Side chains at the interface between a nanobody and dirigent protein 22

A cysteine set among tyrosines, in a strand near the end of the chain, marks this site on dirigent protein 22 from flowering plants. The binder is a nanobody whose CDR3 loop lies along that strand. Nothing here has been assayed: the structures and all effects on binding are model predictions.

Target sequence: MIQKAVSNSSTSFGSITMTDNALTSDVPVNSTVVGQSQGFYAGAAQRELGFLMAMNFAFKTGKYNGSTITILGRNTVFSKVREMTVVGGSGIFRLARGYVEARTKWFDPKTGDATVEYNCYVLHY

Starting nanobody: EVQLVESGGGLVQPGGSLRLSCAASGRTISNYDMAWYRQAPGKGRELVAGIDVEGRTNYADSVKGRFTISRDNAKNTLYLQMNSLRPEDTAVYYCAARDVIQVGLIYIRLGGYNYWGQGTLVTVSS

Modelled complex:
């Protein structure tokens, strides 16, 4: 179910947006695709731009092909560093737990497109 | 496996300087987060300074402004420049490394620092 924003477009409160974004080998958007980031973000704050993020990093190349890391957390998009939780994974990342730091490397205010660096700190068994 | 060998420790007077080196072999350090830890007698091992694969640095509060971590990927060597040394800096200093798995702009660290040198003793005494 997708819910519309609740009368506050400046914070996107109440909105839910599904995403399916390429994971590329480098910052330029035309770099080689190595996987997908799939999930959603929901506007979860009334007085600031803060999102609830749920996403899988699904890897398509190399020795991680077919494995995933699952992230759930709060993303205050204008913070320099945003910390979210690694709640699990699959394949080589089975039973993963940890955290991730997201840093925006590039942002286009005209389109809303962004390139985000993720530093995942993962314990798995 | 990466192997780490520290050097540059020794006896120095308070206010003096030392530069520690950590020579790596077996693998290049370009794919590792690197750090200096120290352990004083009767105490646990503590982080002194770190430098990640992206080049970001962090320091223990007790050494900020006095110590500088750096790496030279071409020489496969990690450095710690220690200035304005104090008696409480006396410890065995260890070089440590952690694998970083890079898939595009995703950097994955599995666990903590897993590779350690044997240590080099720094004594700050008059």
């Amino acid at each position: 179910m997708i819910q519309k924003a609740v009368s506050n477009s400046s914070t996107s409160f109440g909105s839910i947006t599904m995403t399916d974004n390429a994971l590329t080998s480098d910052v330029p958007v035309n770099s080689t695709v190595v996987g997908q980031s799939q999930g959603f973000y929901a506007g979860a704050a009334q007085r600031e731009l803060g999102f609830l993020m749920a996403m899988n990093f699904a890897f398509k190349t190399g020795k991680y092909n077919g494995s995933t890391i699952t992230i759930l957390g709060r993303n205050t998009v204008f913070s320099k560093v945003r910390e979210m939780t690694v709640v699990g994974g699959s394949g080589i990342f089975r039973l993963a737990r940890g955290y991730v730091e997201a840093r925006t490397k590039w942002f286009d205010p005209k389109t809303g497109d962004a390139t985000v660096e993720y530093n995942c700190y993962v314990l798995h068994y | 496996e990466v192997q780490l060998v520290e050097s540059g420790g020794g006896l120095v007077q308070p206010g003096g300087s030392l530069r520690l080196s950590c020579a790596a072999s077996g693998r290049t350090i370009s794919n590792y987060d690197m750090a200096w830890y120290r352990q004083a007698p009767g105490k646990g091992r503590e982080l002194v300074a770190g430098i990640d694969v992206e080049g970001r640095t962090n320091y223990a509060d007790s050494v900020k402004g006095r110590f500088t971590i750096s790496r030279d990927n071409a020489k496969n060597t990690l450095y710690l420049q220690m200035n304005s040394l104090r008696p409480e800096d006396t410890a065995v200093y260890y070089c440590a490394a952690r694998d970083v798995i890079q898939v595009g702009l995703i950097y994955i660290r599995l666990g903590g620092y897993n590779y350690w040198g044997q240590g080099t003793l720094v004594t700050v005494s008059s």

Numbering is sequential along each chain, with no antibody scheme, and substitutions are always in the binder. The cysteine is target C120, which joins Y118 and V122 in making backbone hydrogen bonds with CDR3.

The first variant is R109Y. Binder R109 hydrogen-bonds to target N119, rests against Y121 and pairs its backbone with C120 and V122. Predicted binding deteriorates versus the starting design. The model cannot place this variant reliably, but a rigid ring may be unable to copy the way arginine lies along one residue while reaching another with its polar tip.

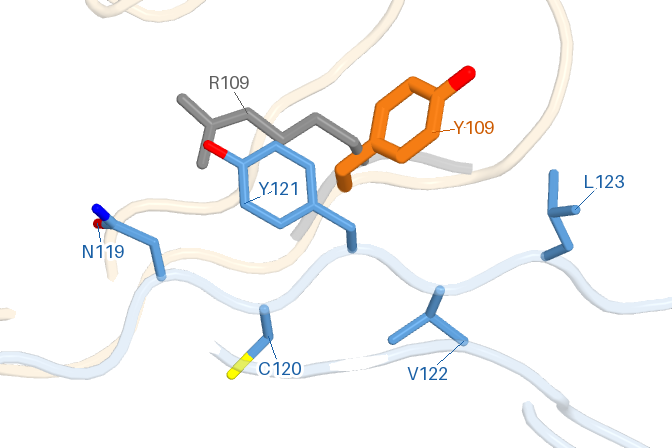
R109Y beside target N119, C120, Y121 and V122, with the old side chain in gray, the new one in orange and target residues in blue. The close-ups each come from a single predicted structure, whose polar contacts are dashed; the text follows the consensus of the predictions, so the two can differ.

Next is G104S + L105N + I108F. Binder G104 grazes target T24, S25 and V34; binder L105 touches target V27 and pairs backbones with Y118; binder I108 sits against target I69, F93, C120 and V122. For this variant, computed affinity declines. No dependable pose emerges, and the loss cannot be assigned to any one substitution.

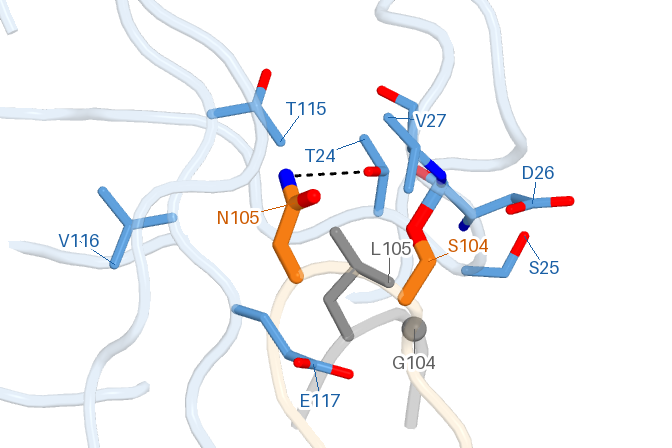
L105N and G104S, with target T24 to V27 and T115 to E117.

L105A + R109I replaces both the leucine next to target V27 and the arginine that reaches target N119 and Y121. One would expect this variant to bind more weakly than the starting design. Its placement is uncertain. Isoleucine has no side-chain hydrogen bond to offer, which may contribute, though the two effects are not separated.

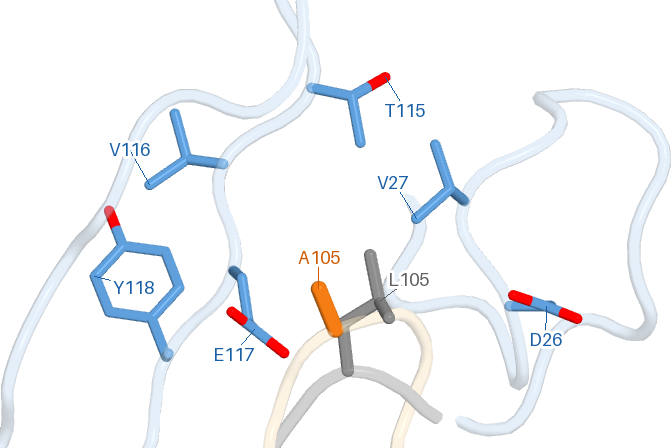
L105A near target D26, V27 and Y118.

R56N is in CDR2, where the arginine forms a salt bridge with target E117, leans on R103 and sits near the positive charges of both R103 and K105. All told, the variant is predicted to bind about as well as the start. The asparagine makes no lasting contact, and binder E54 loses its hydrogen bond to target N119. Attraction and repulsion are removed together and may roughly cancel.

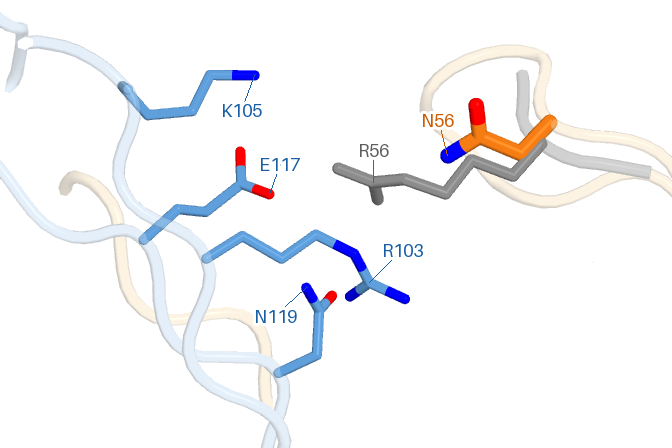
R56N with target R103, K105, E117 and N119.

R56H swaps the same arginine, with its mixed charged neighbors, for histidine. Computationally, it binds comparably to the starting design. Histidine also finds no steady partner, while binder L105 gains a backbone hydrogen bond to target T24. The arginine's net contribution appears small, and neither replacement is carried forward.

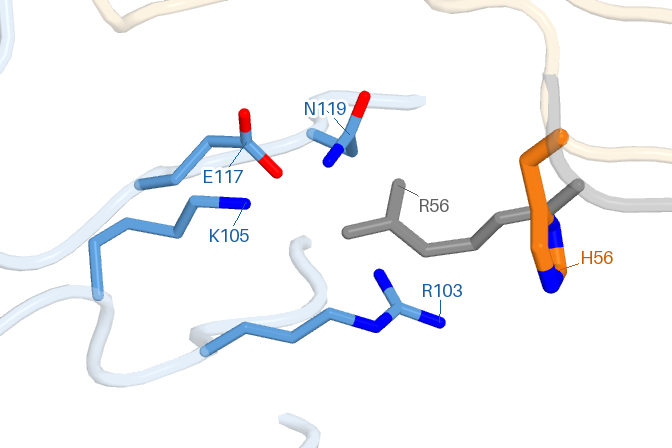
R56H with target R103, K105, E117 and N119.

E54Y alters a CDR2 glutamate that hydrogen-bonds to target N119 while lying near the like-charged E117. In the modelled complex, this is an affinity-reducing change. There is no trustworthy pose to inspect, but the ring's bulk or the loss of the carboxylate may cost more than relieving the repulsion gains.

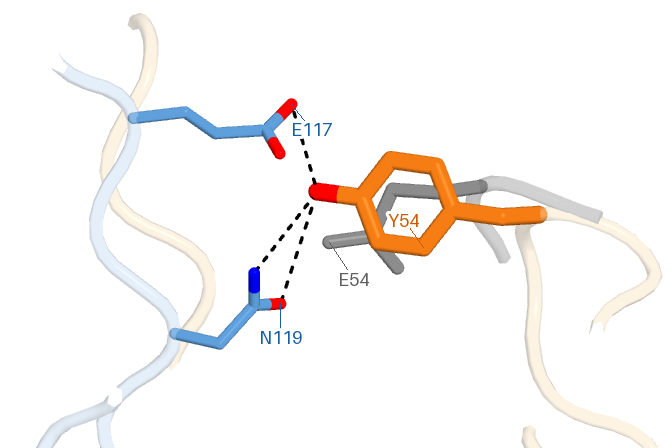
E54Y beside target E117 and N119.

V103D puts a charge where binder valine contacts target V34, F59 and Y64. Predicted binding holds steady versus the start, which stays the best design so far. The pose shifts, and aspartate meets target A22 and L23 and hydrogen-bonds to S37. Binder N31, E54 and I101 gain contacts with target D26, E117 and F59, respectively, while binder I101, I106 and I108 lose target Y64, L23 and I69. A similar outcome can thus hide a rearranged interface.

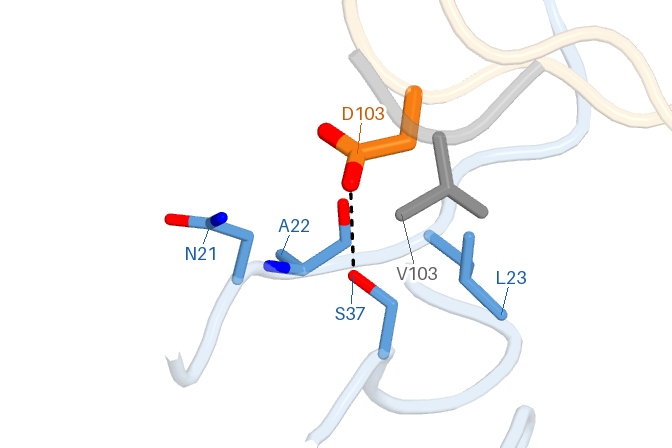
V103D with target N21, A22, L23 and S37, the old binder laid onto the new pose.

G104A + I108L + R109Y changes the glycine near target T24, the isoleucine against target I69 and F93, and the arginine on target Y121. Predicted affinity falls for this combination, and its geometry is unresolved. R109Y is unfavorable alone and could account for the drop, so little can be said about the other two.

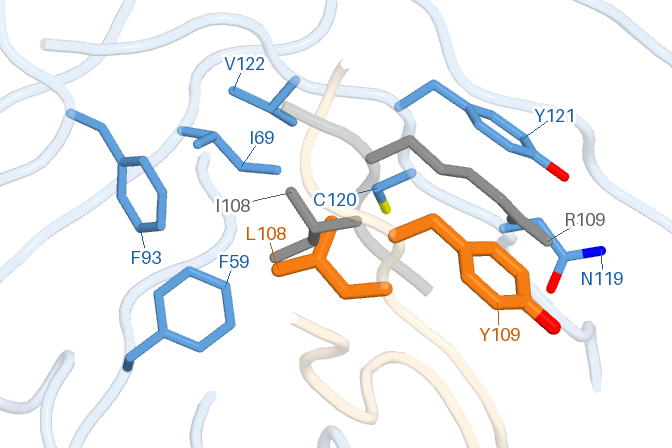
I108L and R109Y with target F59, I69, F93 and N119 to V122.

R98T shortens a CDR3 arginine that only brushes target Y121. One would expect weaker binding than with the starting design. The model settles on no clear arrangement, and so light a contact does not explain the result.

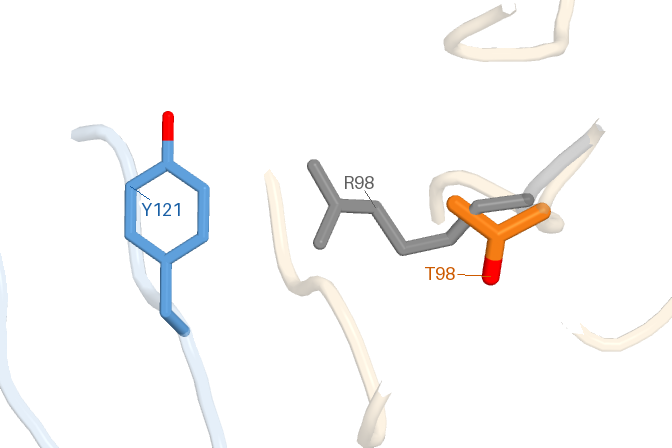
R98T near target Y121, the variant laid onto the earlier design's pose.

G104Q adds a long polar side chain where glycine skims target T24, S25 and V34. Overall, the variant is predicted to bind more weakly. It has no well-defined pose. Glycine may be useful here because space is tight, or because the loop needs backbone angles that other residues resist.

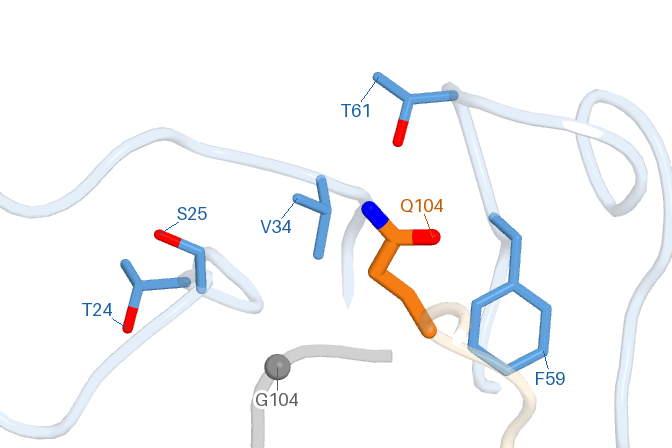
G104Q with target T24, S25, V34, F59 and T61, the variant laid onto the earlier design's pose.

G104K places lysine at that same lightly touching position. In the calculation it compares unfavorably with the start, again without a reliable placement. Since neutral and charged side chains both lose ground, size or backbone shape is a likelier cause than charge.

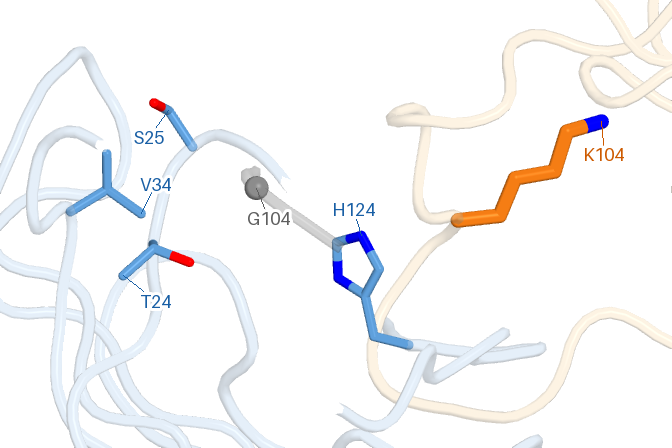
G104K with target T24, S25, V34 and H124, the variant laid onto the earlier design's pose.

D99R reverses the charge of a CDR3 residue that has no consistent target contact. It is predicted to be an affinity-enhancing change, and the variant becomes the best design so far. The contacts do not explain why: the arginine lies near the like-charged target K63, and binder E54 loses its hydrogen bond to target N119. An effect on the loop's own conformation is possible.

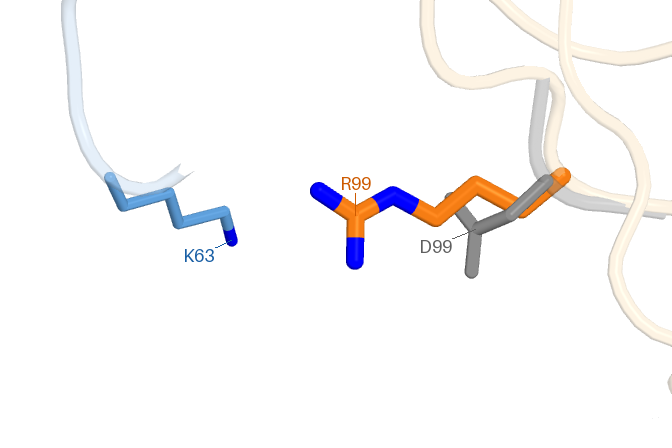
D99R near target K63.

L110H + G111L is built on the D99R design, where binder L110 touches target V122 and H124, and binder G111 offers only a backbone hydrogen bond to target V122. Predicted binding improves greatly, and both substitutions are carried forward. The histidine rests on target Y125, while the new leucine keeps the backbone bond and reaches target Y99 and L123. Binder I101 and I108 also pick up target Y125. Added nonpolar contact at the end of the paired strand is a plausible reason, although neither substitution is tested alone.

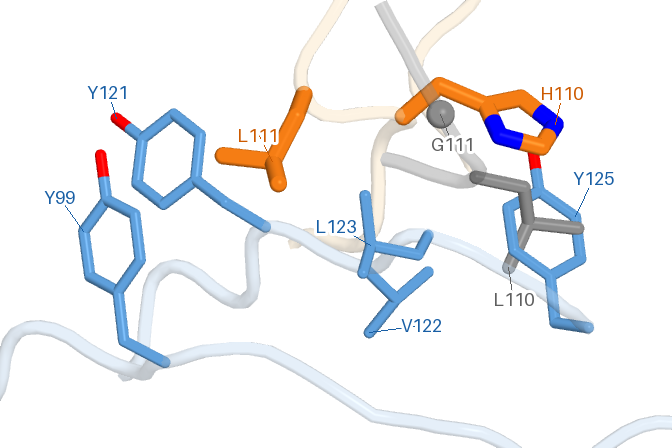
G111L and L110H with target Y99, V122, L123 and Y125, the old binder laid onto the new pose.

L105G + I106V + H110L follows. Binder L105 touches target D26 and V27 and pairs with Y118; binder I106 sits against target L23, F57, F59 and Y118; binder H110 lies on target Y125. For this variant, computed affinity improves, making it the best design so far. Glycine keeps the backbone bond, valine keeps the same partners, and the restored leucine meets target H124 and Y125. Binder I101 gains target F93, while binder I108 loses target Y125. The slimmer loop may seat more easily, but the credit belongs to the set.

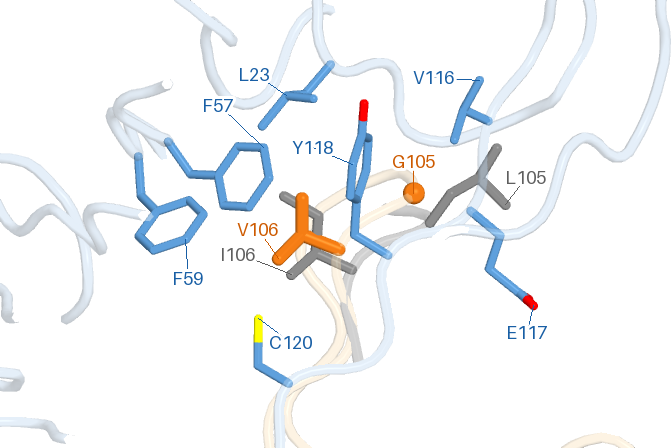
I106V and L105G with target L23, F57, F59 and Y118.

G104A adds just a methyl group to the glycine, now in glancing contact with target T24 and V34. One would expect it to bind far more weakly than the best design so far. Alanine touches target L23, but binder I101 loses target F93. Even this small side chain seems to disturb the loop, in line with the glutamine and lysine results.

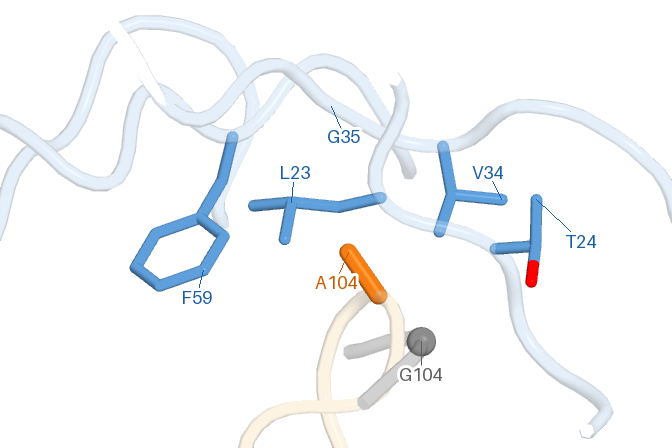
G104A with target L23, T24, V34 and F59.

I108T replaces the isoleucine nestled among target F59, I69, F93 and C120. All told, the variant is predicted to bind much more weakly. No convincing complex is found. Threonine is smaller and carries a hydroxyl, so it probably underfills this hydrophobic patch while bringing a polar group into it.

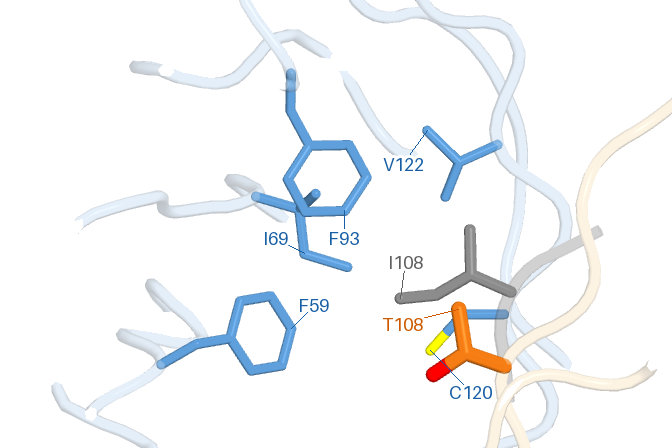
I108T with target F59, I69, F93, C120 and V122.

V103I + R109Y + L110F changes the valine on target V34 and F59, the arginine on target N119 and Y121, and the leucine on target H124 and Y125. Computationally, it binds far less favorably than the best design so far. Its contacts cannot be read with confidence. Every variant containing R109Y has fared worse, though the added bulk at the other positions may also matter.

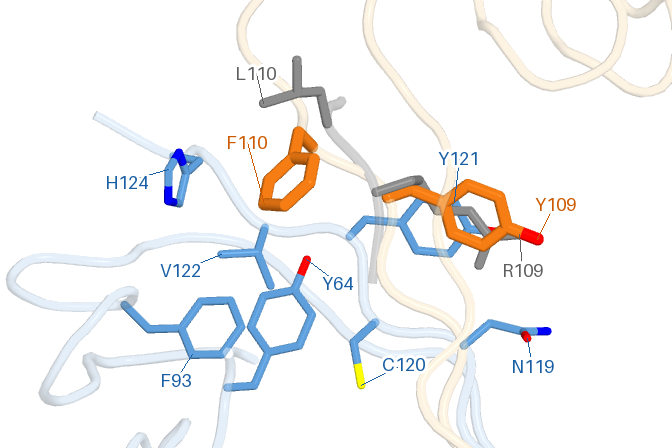
R109Y and L110F with target Y64, F93, N119, Y121 and H124.

V103K puts lysine in place of the valine against target V34 and F59. The model treats this as a strongly affinity-reducing change and gives no firm pose. A long, charged side chain probably suits those nonpolar neighbors poorly. Aspartate is tolerated here in the starting design, but with a shifted pose and a new hydrogen bond that lysine may be unable to match.

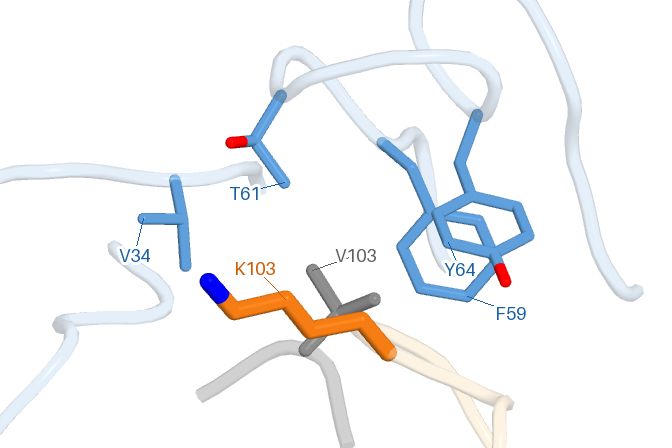
V103K with target V34, F59, T61 and Y64, the variant laid onto the earlier design's pose.

The best design overall is D99R + L105G + I106V + G111L, with binder position 110 back at its original leucine. Its predicted binding is far better than the start's, and its interface is modelled with confidence.

Final sequence: EVQLVESGGGLVQPGGSLRLSCAASGRTISNYDMAWYRQAPGKGRELVAGIDVEGRTNYADSVKGRFTISRDNAKNTLYLQMNSLRPEDTAVYYCAARRVIQVGGVYIRLLGYNYWGQGTLVTVSS

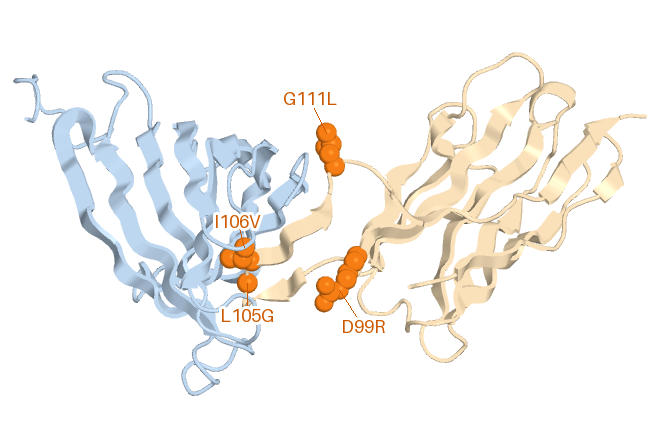
The whole final complex, with the target in pale blue, the binder in pale orange and side chains that differ from the start as orange spheres.

The predictions favor a CDR3 that pairs with the target's strand, using the backbones of binder residues 105, 107, 109 and 111 against target Y118, C120 and V122. Around that pairing they favor aliphatic side chains: binder I101 on target Y64, F93 and Y125; binder V103 on target V34 and F59; binder V106 on target L23, F57, F59 and Y118; and binder I108 on target F59, I69, F93 and C120. Leucines at binder 110 and 111 extend the contact to target H124, Y125 and Y99, although the evidence for them, as for binder G105 and V106, comes from combined substitutions.

Elsewhere in the binder, the predictions favor glycine at 104, glutamate over tyrosine at 54, and arginine at 109 to engage target N119 and Y121. They also favor arginine at binder 98 and 99, for reasons the contacts leave open, while position 56 tolerates asparagine or histidine. The changes they argue against most clearly are a side chain at 104, a small polar residue at 108, lysine at 103 and tyrosine at 109.